Researcher: The target is a prohead protease from unclassified Eubacteriales.

Target sequence: MNIKQIVNDTLSNDEQLTNLIGQNKIWFIKAPATENPFITFFIYDEYGKLYTDDIEEKTEYKVQVDIWSETDYTEIEERVVEVMENNNFTRASAQDFYEDDSNIYHKVLRYNYIKERGR

Starting minibinder: MSEEEREKLEVALEILESFRDTGEYSYMLRTAFFVLSSFGVIEYDEGRKMTREDVEEAIKAAKEYLARQ

In silico complex, binder last:
Amino acid sequence: MNIKQIVNDTLSNDEQLTNLIGQNKIWFIKAPATENPFITFFIYDEYGKLYTDDIEEKTEYKVQVDIWSETDYTEIEERVVEVMENNNFTRASAQDFYEDDSNIYHKVLRYNYIKERGR
Amino acid sequence: MSEEEREKLEVALEILESFRDTGEYSYMLRTAFFVLSSFGVIEYDEGRKMTREDVEEAIKAAKEYLARQ
């Protein structure tokens, strides 16, 4: 299972998160026209972490999860953080932005994830 | 360049072109610039407000990068 699918399934399979944001609210990079809140995600870096005999045994991925909301997103953020940490993602950073042109809050959560070969 | 890497670049370019042409996806501009910067296509400071000129330059740079791939 590739990293894009792992992230999508991690977020989409969590009932508490989908109860907070609704169905079909988690998208790769770009969401279609949809009501907020919603979540997007993507992978922004990938590199070999461990090699044996020139075979890459572990790969590290850097993942961004975006929360988009016109209103308070505290519960959504708390649930995303819990879900990601419970599924072996390690928090690297977090930033808040307000997108003036669209009047929407944008929470950026960045994680590291180590995937083993054959997984 | 992998298929997944190409998809990311093409989605970022689509966001920028849609914004330039119709004003759609204005909230996604930060994301599009960050994606392009992760490939080394542009330099991007997440704290700086992007201008229409920045969008035009990023579109040009992304297209040139894809053409060389």
């Amino acid at each position: 299972m590739n990293i894009k699918q792992i992230v999508n399934d991690t977020l989409s399979n969590d009932e508490q998160l989908t109860n907070l944001i609704g169905q079909n609210k988690i998208w790769f990079i770009k969401a279609p026209a949809t009501e907020n809140p919603f979540i997007t995600f993507f992978i922004y870096d990938e590199y070999g972490k461990l090699y044996t005999d020139d075979i890459e045994e572990k790969t590290e991925y850097k993942v961004q999860v975006d929360i988009w909301s016109e209103t308070d997103y505290t519960e959504i953020e708390e649930r995303v953080v819990e879900v990601m940490e419970n599924n072996n993602f390690t928090r690297a950073s977090a930033q808040d932005f307000y997108e003036d042109d669209s009047n929407i809050y944008h929470k950026v959560l960045r994680y590291n994830y180590i995937k083993e070969r054959g997984r | 360049m992998s298929e997944e890497e190409r998809e990311k670049l093409e989605v970022a370019l689509e966001i920028l072109e849609s914004f330039r042409d119709t004003g759609e996806y204005s909230y996604m501009l930060r994301t599009a610039f960050f994606v392009l910067s992760s490939f080394g296509v542009i330099e991007y400071d997440e704290g700086r407000k992007m201008t229409r000129e920045d969008v035009e330059e990023a579109i040009k740079a992304a297209k040139e990068y894809l053409a060389r791939q």

Modeller: All structures here are computed, so every effect on binding is a prediction rather than a measurement.

Researcher: What does Y27→D do in the binder's second helix?

Modeller: Y27 rests against target F38 and W68, and its backbone hydrogen-bonds to target S102. The variant is a poorer predicted binder, so the starting design remains the baseline. No reliable pose emerges, but aspartate is probably too short and polar to cover those aromatic rings.

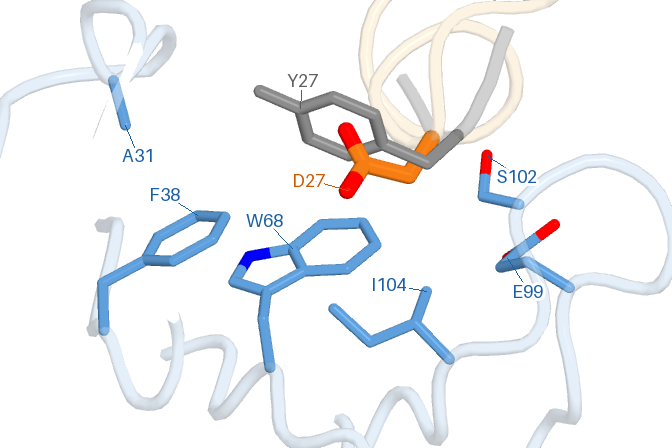
Binder Y27→D near target F38, W68 and S102, with the old side chain gray, the new one orange and target residues blue. These views use one predicted model apiece and draw its polar contacts as dashes; the text counts only contacts that most of the models share.

Researcher: And K8→Q, in the first helix?

Modeller: K8 lies against target F28 and I29 and hydrogen-bonds to the backbone of target I43. The modelled interface improves, and Q8 enters the baseline. Glutamine keeps those contacts and also packs against I43, while binder F39 reaches target Y44. A neutral amide may suit this largely nonpolar patch better than a charge.

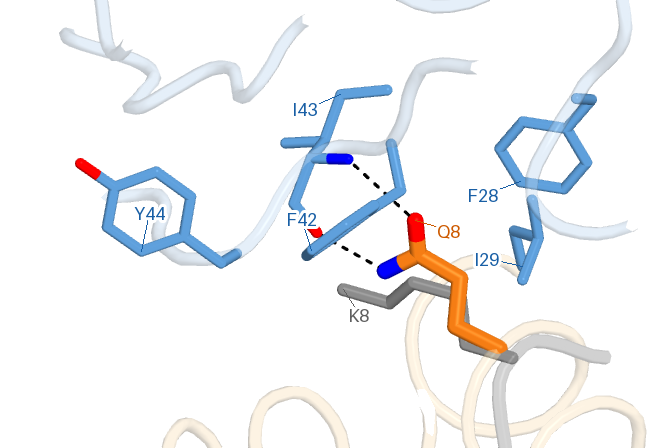
Binder K8→Q beside target F28, I29 and I43.

Researcher: What about Q8→K/M28→L?

Modeller: Q8 has the contacts just described, and M28, in the second helix, only grazes target I29 and K30. Predicted binding is essentially unchanged, and the baseline stands. Leucine meets target K30 and W68, but K8 gives up the packing on target I43. A gain and a loss may be cancelling.

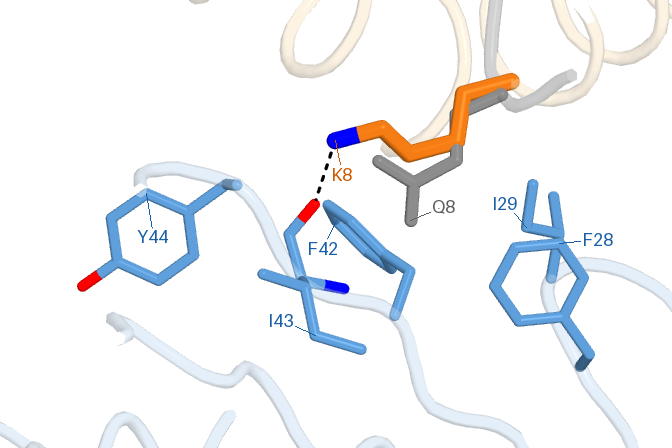
Binder Q8→K beside target F28, I29 and I43.

Researcher: How does E14→A fare?

Modeller: E14, in the first helix, forms a salt bridge with target K30. The substitution is predicted to diminish binding and is dropped. Alanine makes no lasting target contact, which suggests that the charge pair is useful.

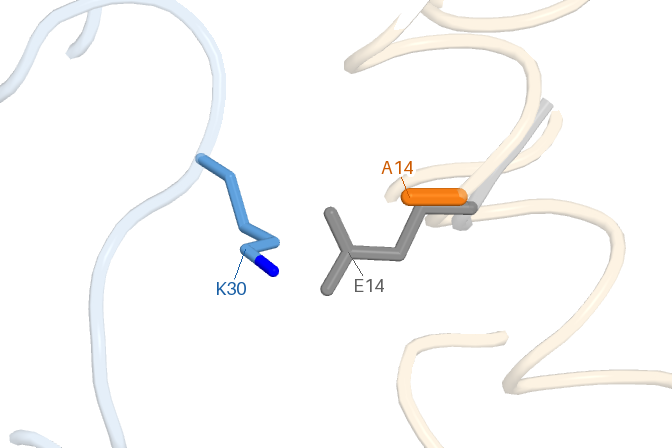
Binder E14→A with target K30.

Researcher: What happens with K49→Y, in the loop after the second helix?

Modeller: K49 pairs with target D101. The predicted effect is strongly negative, so lysine stays. Tyrosine finds no steady partner, and binder F34 shifts from target Y44 and R110 to F97. Losing the salt bridge may unsettle packing beyond the loop itself.

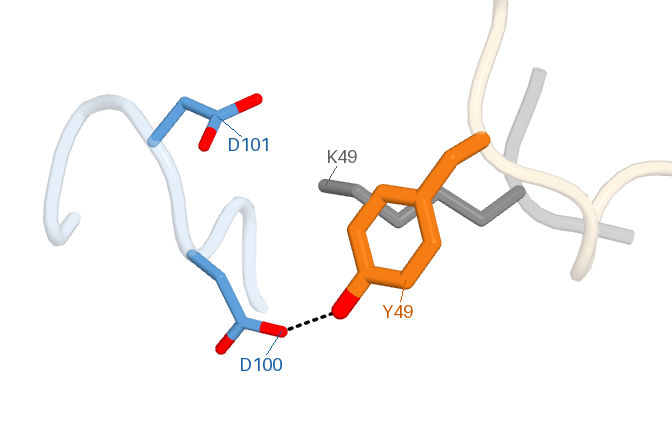
Binder K49→Y near target D100 and D101.

Researcher: And Q8→M/Y27→Q together?

Modeller: Q8 hydrogen-bonds to the backbone of target I43, and Y27 covers target F38 and W68. The pair underperforms in silico and is set aside. Methionine keeps the packing but cannot make that hydrogen bond. Q27 touches target W68, E99 and S102 but leaves F38, which binder M28 picks up. Either substitution could be responsible.

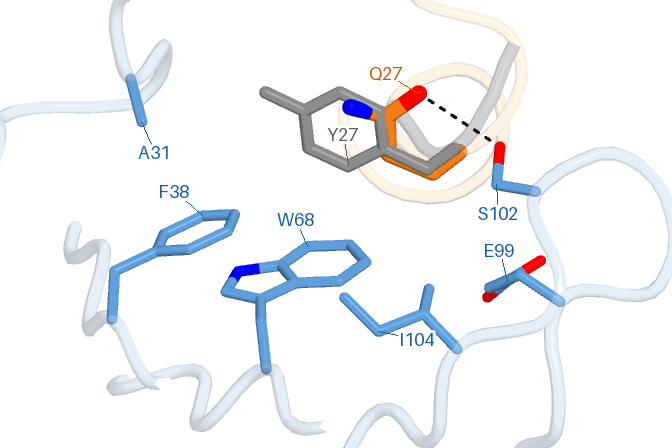
Binder Y27→Q among target F38, W68, E99 and S102.

Researcher: What comes of Y27→E/M28→F/G47→K?

Modeller: Y27 sits on target F38 and W68, M28 brushes target I29 and K30, and loop residue G47 has no steady partner. This is a better predicted binder, and all three substitutions join the baseline. Binder F28 spreads across target K30, A31, F38 and W68. E27 retains target W68 and the backbone bond to S102, while K47 makes no lasting contact. The new ring plausibly takes over tyrosine's aromatic role, though this trial alone cannot assign credit.

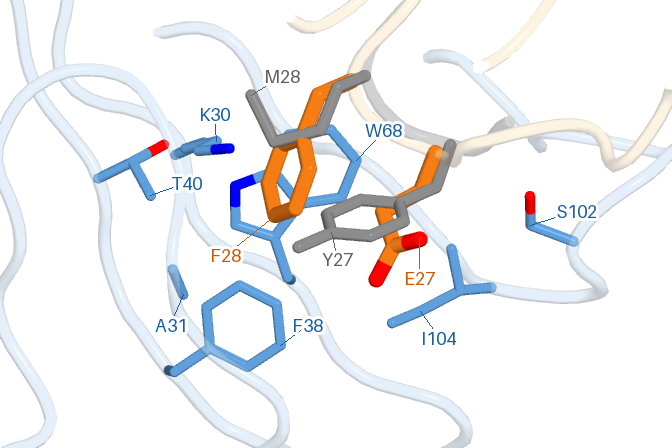
Binder Y27→E/M28→F with target K30, A31, F38, W68 and S102.

Researcher: What about S26→M/R30→K, both in the second helix?

Modeller: S26 skims target S102, while R30 lies on target F97 and forms a salt bridge with E99. The modelled interface deteriorates sharply, and neither substitution is kept. The binder cannot be placed with confidence, so crowding by methionine and the loss of arginine's packing are only possibilities.

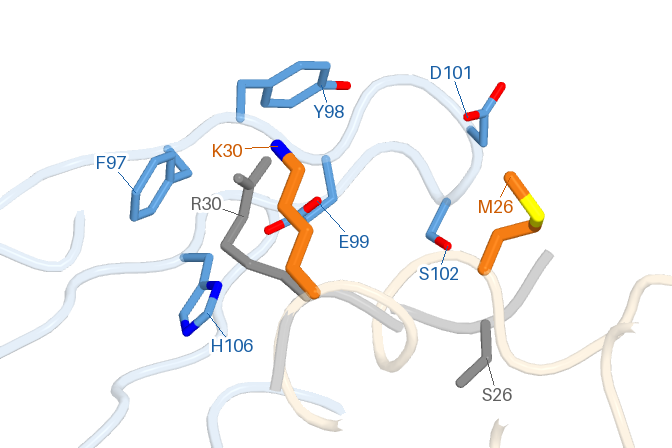
Binder S26→M/R30→K, overlaid on the baseline pose, near target F97, E99 and S102.

Researcher: How does I15→V/Y25→R/K49→E compare?

Modeller: I15, in the first helix, contacts target K30, and loop residues Y25 and K49 both meet target D101. The predicted effect is negative, leaving the baseline as it is. R25 gains a salt bridge to D101, but E49 loses one, and the shorter V15 hardly reaches target K30. Those losses may outweigh the new pairing.

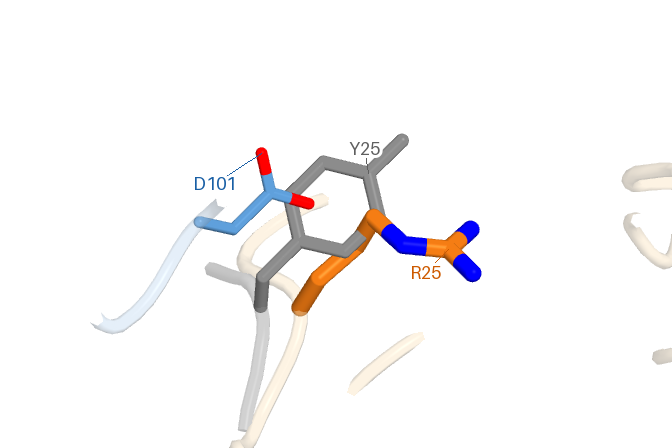
Binder Y25→R with target D101.

Researcher: And V11→P/F28→L/R30→D?

Modeller: V11, in the first helix, touches target I29 and K30. Binder F28 covers the patch around target W68, and R30 engages target F97 and E99. The result is a far poorer predicted binder, with no dependable pose, and is discarded. Proline may distort the helix, leucine offers less surface, and aspartate could repel E99, but their shares cannot be separated.

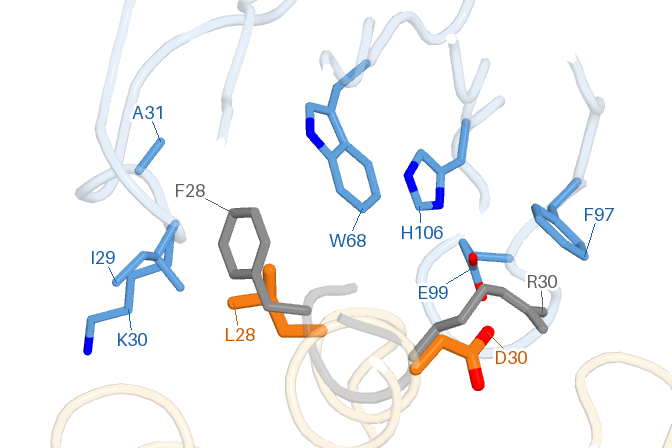
Binder F28→L/R30→D, overlaid on the baseline pose, near target K30, W68, F97 and E99.

Researcher: What does R30→K do alone?

Modeller: Arginine contacts both target F97 and E99. Lysine underperforms in silico, so R30 remains. The salt bridge to E99 survives, but the packing on F97 goes. Positive charge seems insufficient here, perhaps because arginine's flat guanidinium group also lies well against a ring.

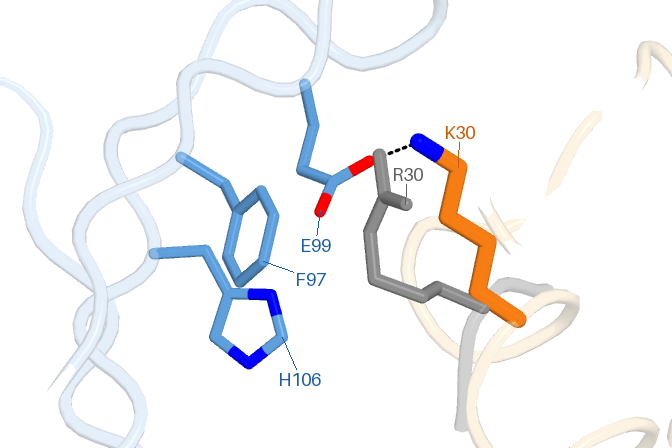
Binder R30→K beside target F97, E99 and H106.

Researcher: And F28→L alone?

Modeller: Binder F28 spans target K30, A31, F38 and W68. The substitution is predicted to diminish binding greatly, so phenylalanine is retained. Leucine holds K30 and W68 but misses A31 and F38. This isolates the position and suggests that the ring's broad coverage matters in this baseline.

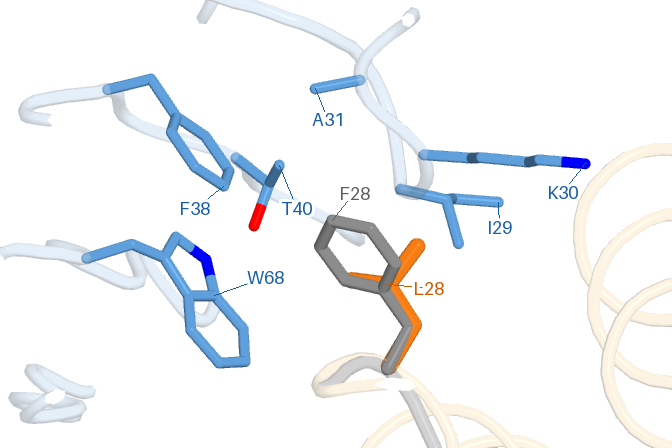
Binder F28→L among target K30, A31, F38 and W68.

Researcher: What follows from S26→A?

Modeller: S26, at the start of the second helix, makes only glancing contact with target S102. The predicted effect is positive, and A26 is carried forward. Alanine touches S102 just as lightly, while binder Y25 moves from target D101 to K30. The direct contacts don't explain the gain, though alanine may favor the local helix.

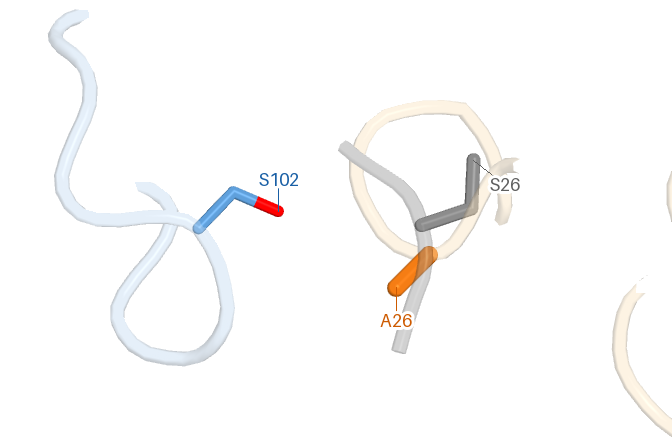
Binder S26→A with target S102.

Researcher: What about E46→M?

Modeller: This loop glutamate forms a salt bridge with target R110. The variant performs about equally in silico, and the baseline keeps E46. Methionine settles against target F97, and binder F34 trades target F42 and Y44 for F97. New nonpolar packing may offset what is lost.

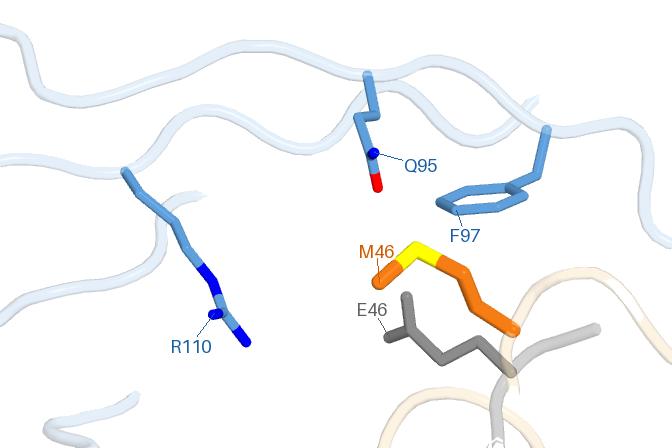
Binder E46→M near target Q95, F97 and R110.

Researcher: How does E14→P/F39→L turn out?

Modeller: E14 packs and pairs with target K30, while F39, in the second helix, lightly touches target I43 and Y44. The modelled interface deteriorates markedly, and both are dropped. Neither new residue holds a target contact. Proline removes the salt bridge and probably strains the first helix, although leucine may contribute too.

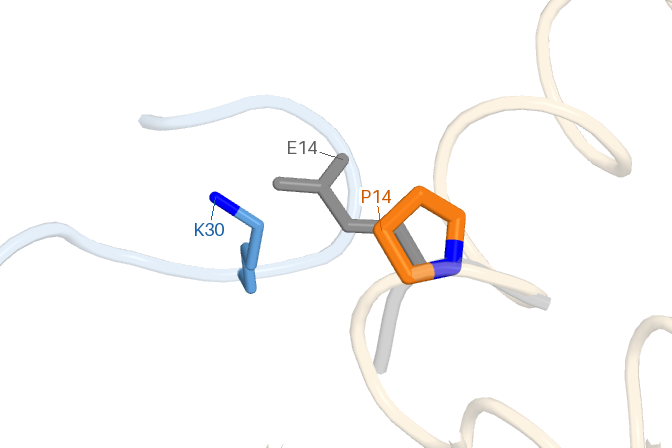
Binder E14→P with target K30.

Researcher: And V11→I/S18→E, both in the first helix?

Modeller: V11 rests on target I29 and K30, and S18 has no regular target contact. Together the substitutions are predicted to boost binding, and both enter the baseline. I11 adds target F28 to valine's contacts, although binder Q8 stops packing against target I43. E18 finds no steady partner. Isoleucine's extra carbon is a plausible cause, but an indirect effect of glutamate cannot be excluded.

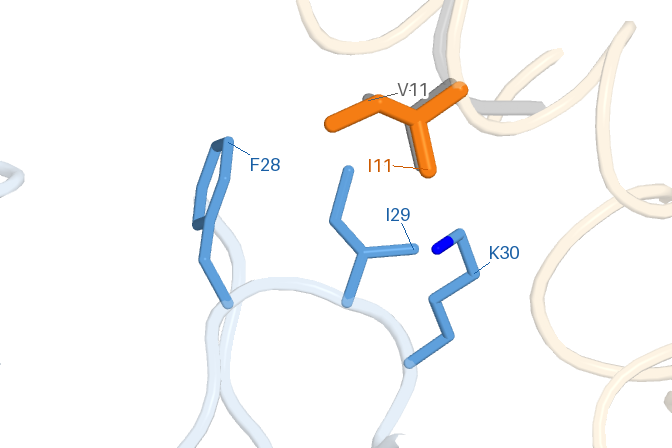
Binder V11→I beside target F28, I29 and K30.

Researcher: What does I42→S/M50→A/E53→A do?

Modeller: Loop residues I42 and M50 and third-helix residue E53 all lack steady target contacts. The variant is a poorer predicted binder and is not adopted. The replacements also stay off the target, and binder E27 even gains contact with target S102, so the interface offers no clear explanation. Smaller side chains might support the binder's own fold less well.

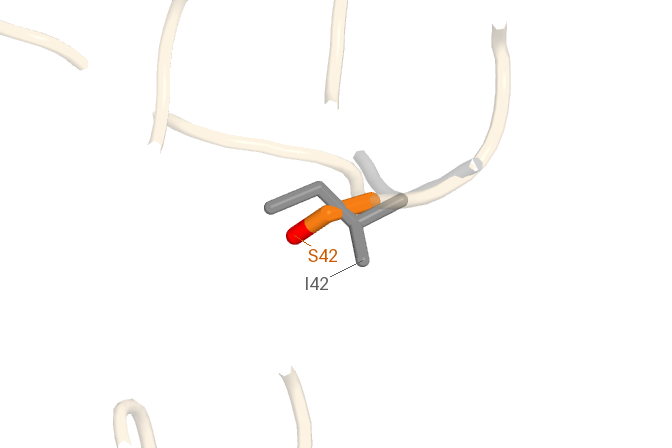
Binder I42→S, with no target residue near enough to be drawn.

Researcher: Which design is best overall?

Modeller: The one carrying K8→Q/V11→I/S18→E/S26→A/Y27→E/M28→F/G47→K. It is a far better predicted binder than the start, with a confidently modelled interface.

Final sequence: MSEEEREQLEIALEILEEFRDTGEYAEFLRTAFFVLSSFGVIEYDEKRKMTREDVEEAIKAAKEYLARQ

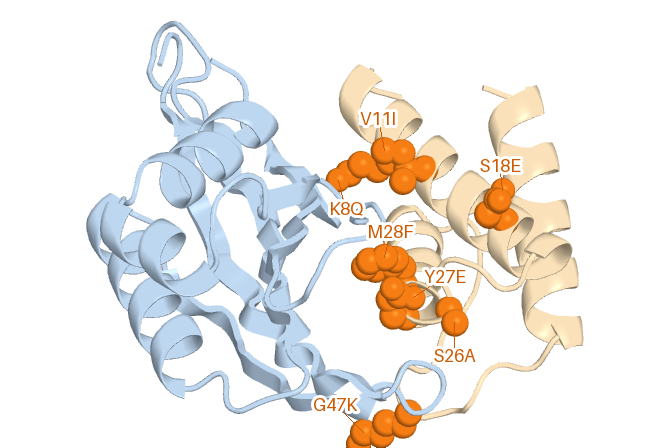
The final complex, with the target pale blue, the binder pale orange and side chains that differ from the start as orange spheres.

Researcher: What does this target want from a binder?

Modeller: The predictions favor broad nonpolar packing from two helices. On the binder's second helix, position 28 prefers phenylalanine to leucine for covering target K30, A31, F38 and W68. With that ring present, glutamate is tolerated at 27, and alanine is preferred to serine at 26. Binder T31, F34, V35 and S38 cover target F42 and Y44, though no trial varies them. On the first helix, glutamine at 8 combines packing with a hydrogen bond to the backbone of target I43, and isoleucine at 11 appears to suit target F28, I29 and K30.

Around that packing, the predictions favor complementary charges: binder E14 with target K30, binder K49 with target D101, and binder R30 with target E99, where arginine also covers F97. The pairing of binder E46 with target R110 looks more replaceable. They argue against shrinking the ring at 28, swapping arginine for lysine at 30, or removing the charges at 14 and 49. Less certainly, since these come in combination, they also discourage proline in the first helix, bulk at 26, and trimming side chains that may support the binder's fold.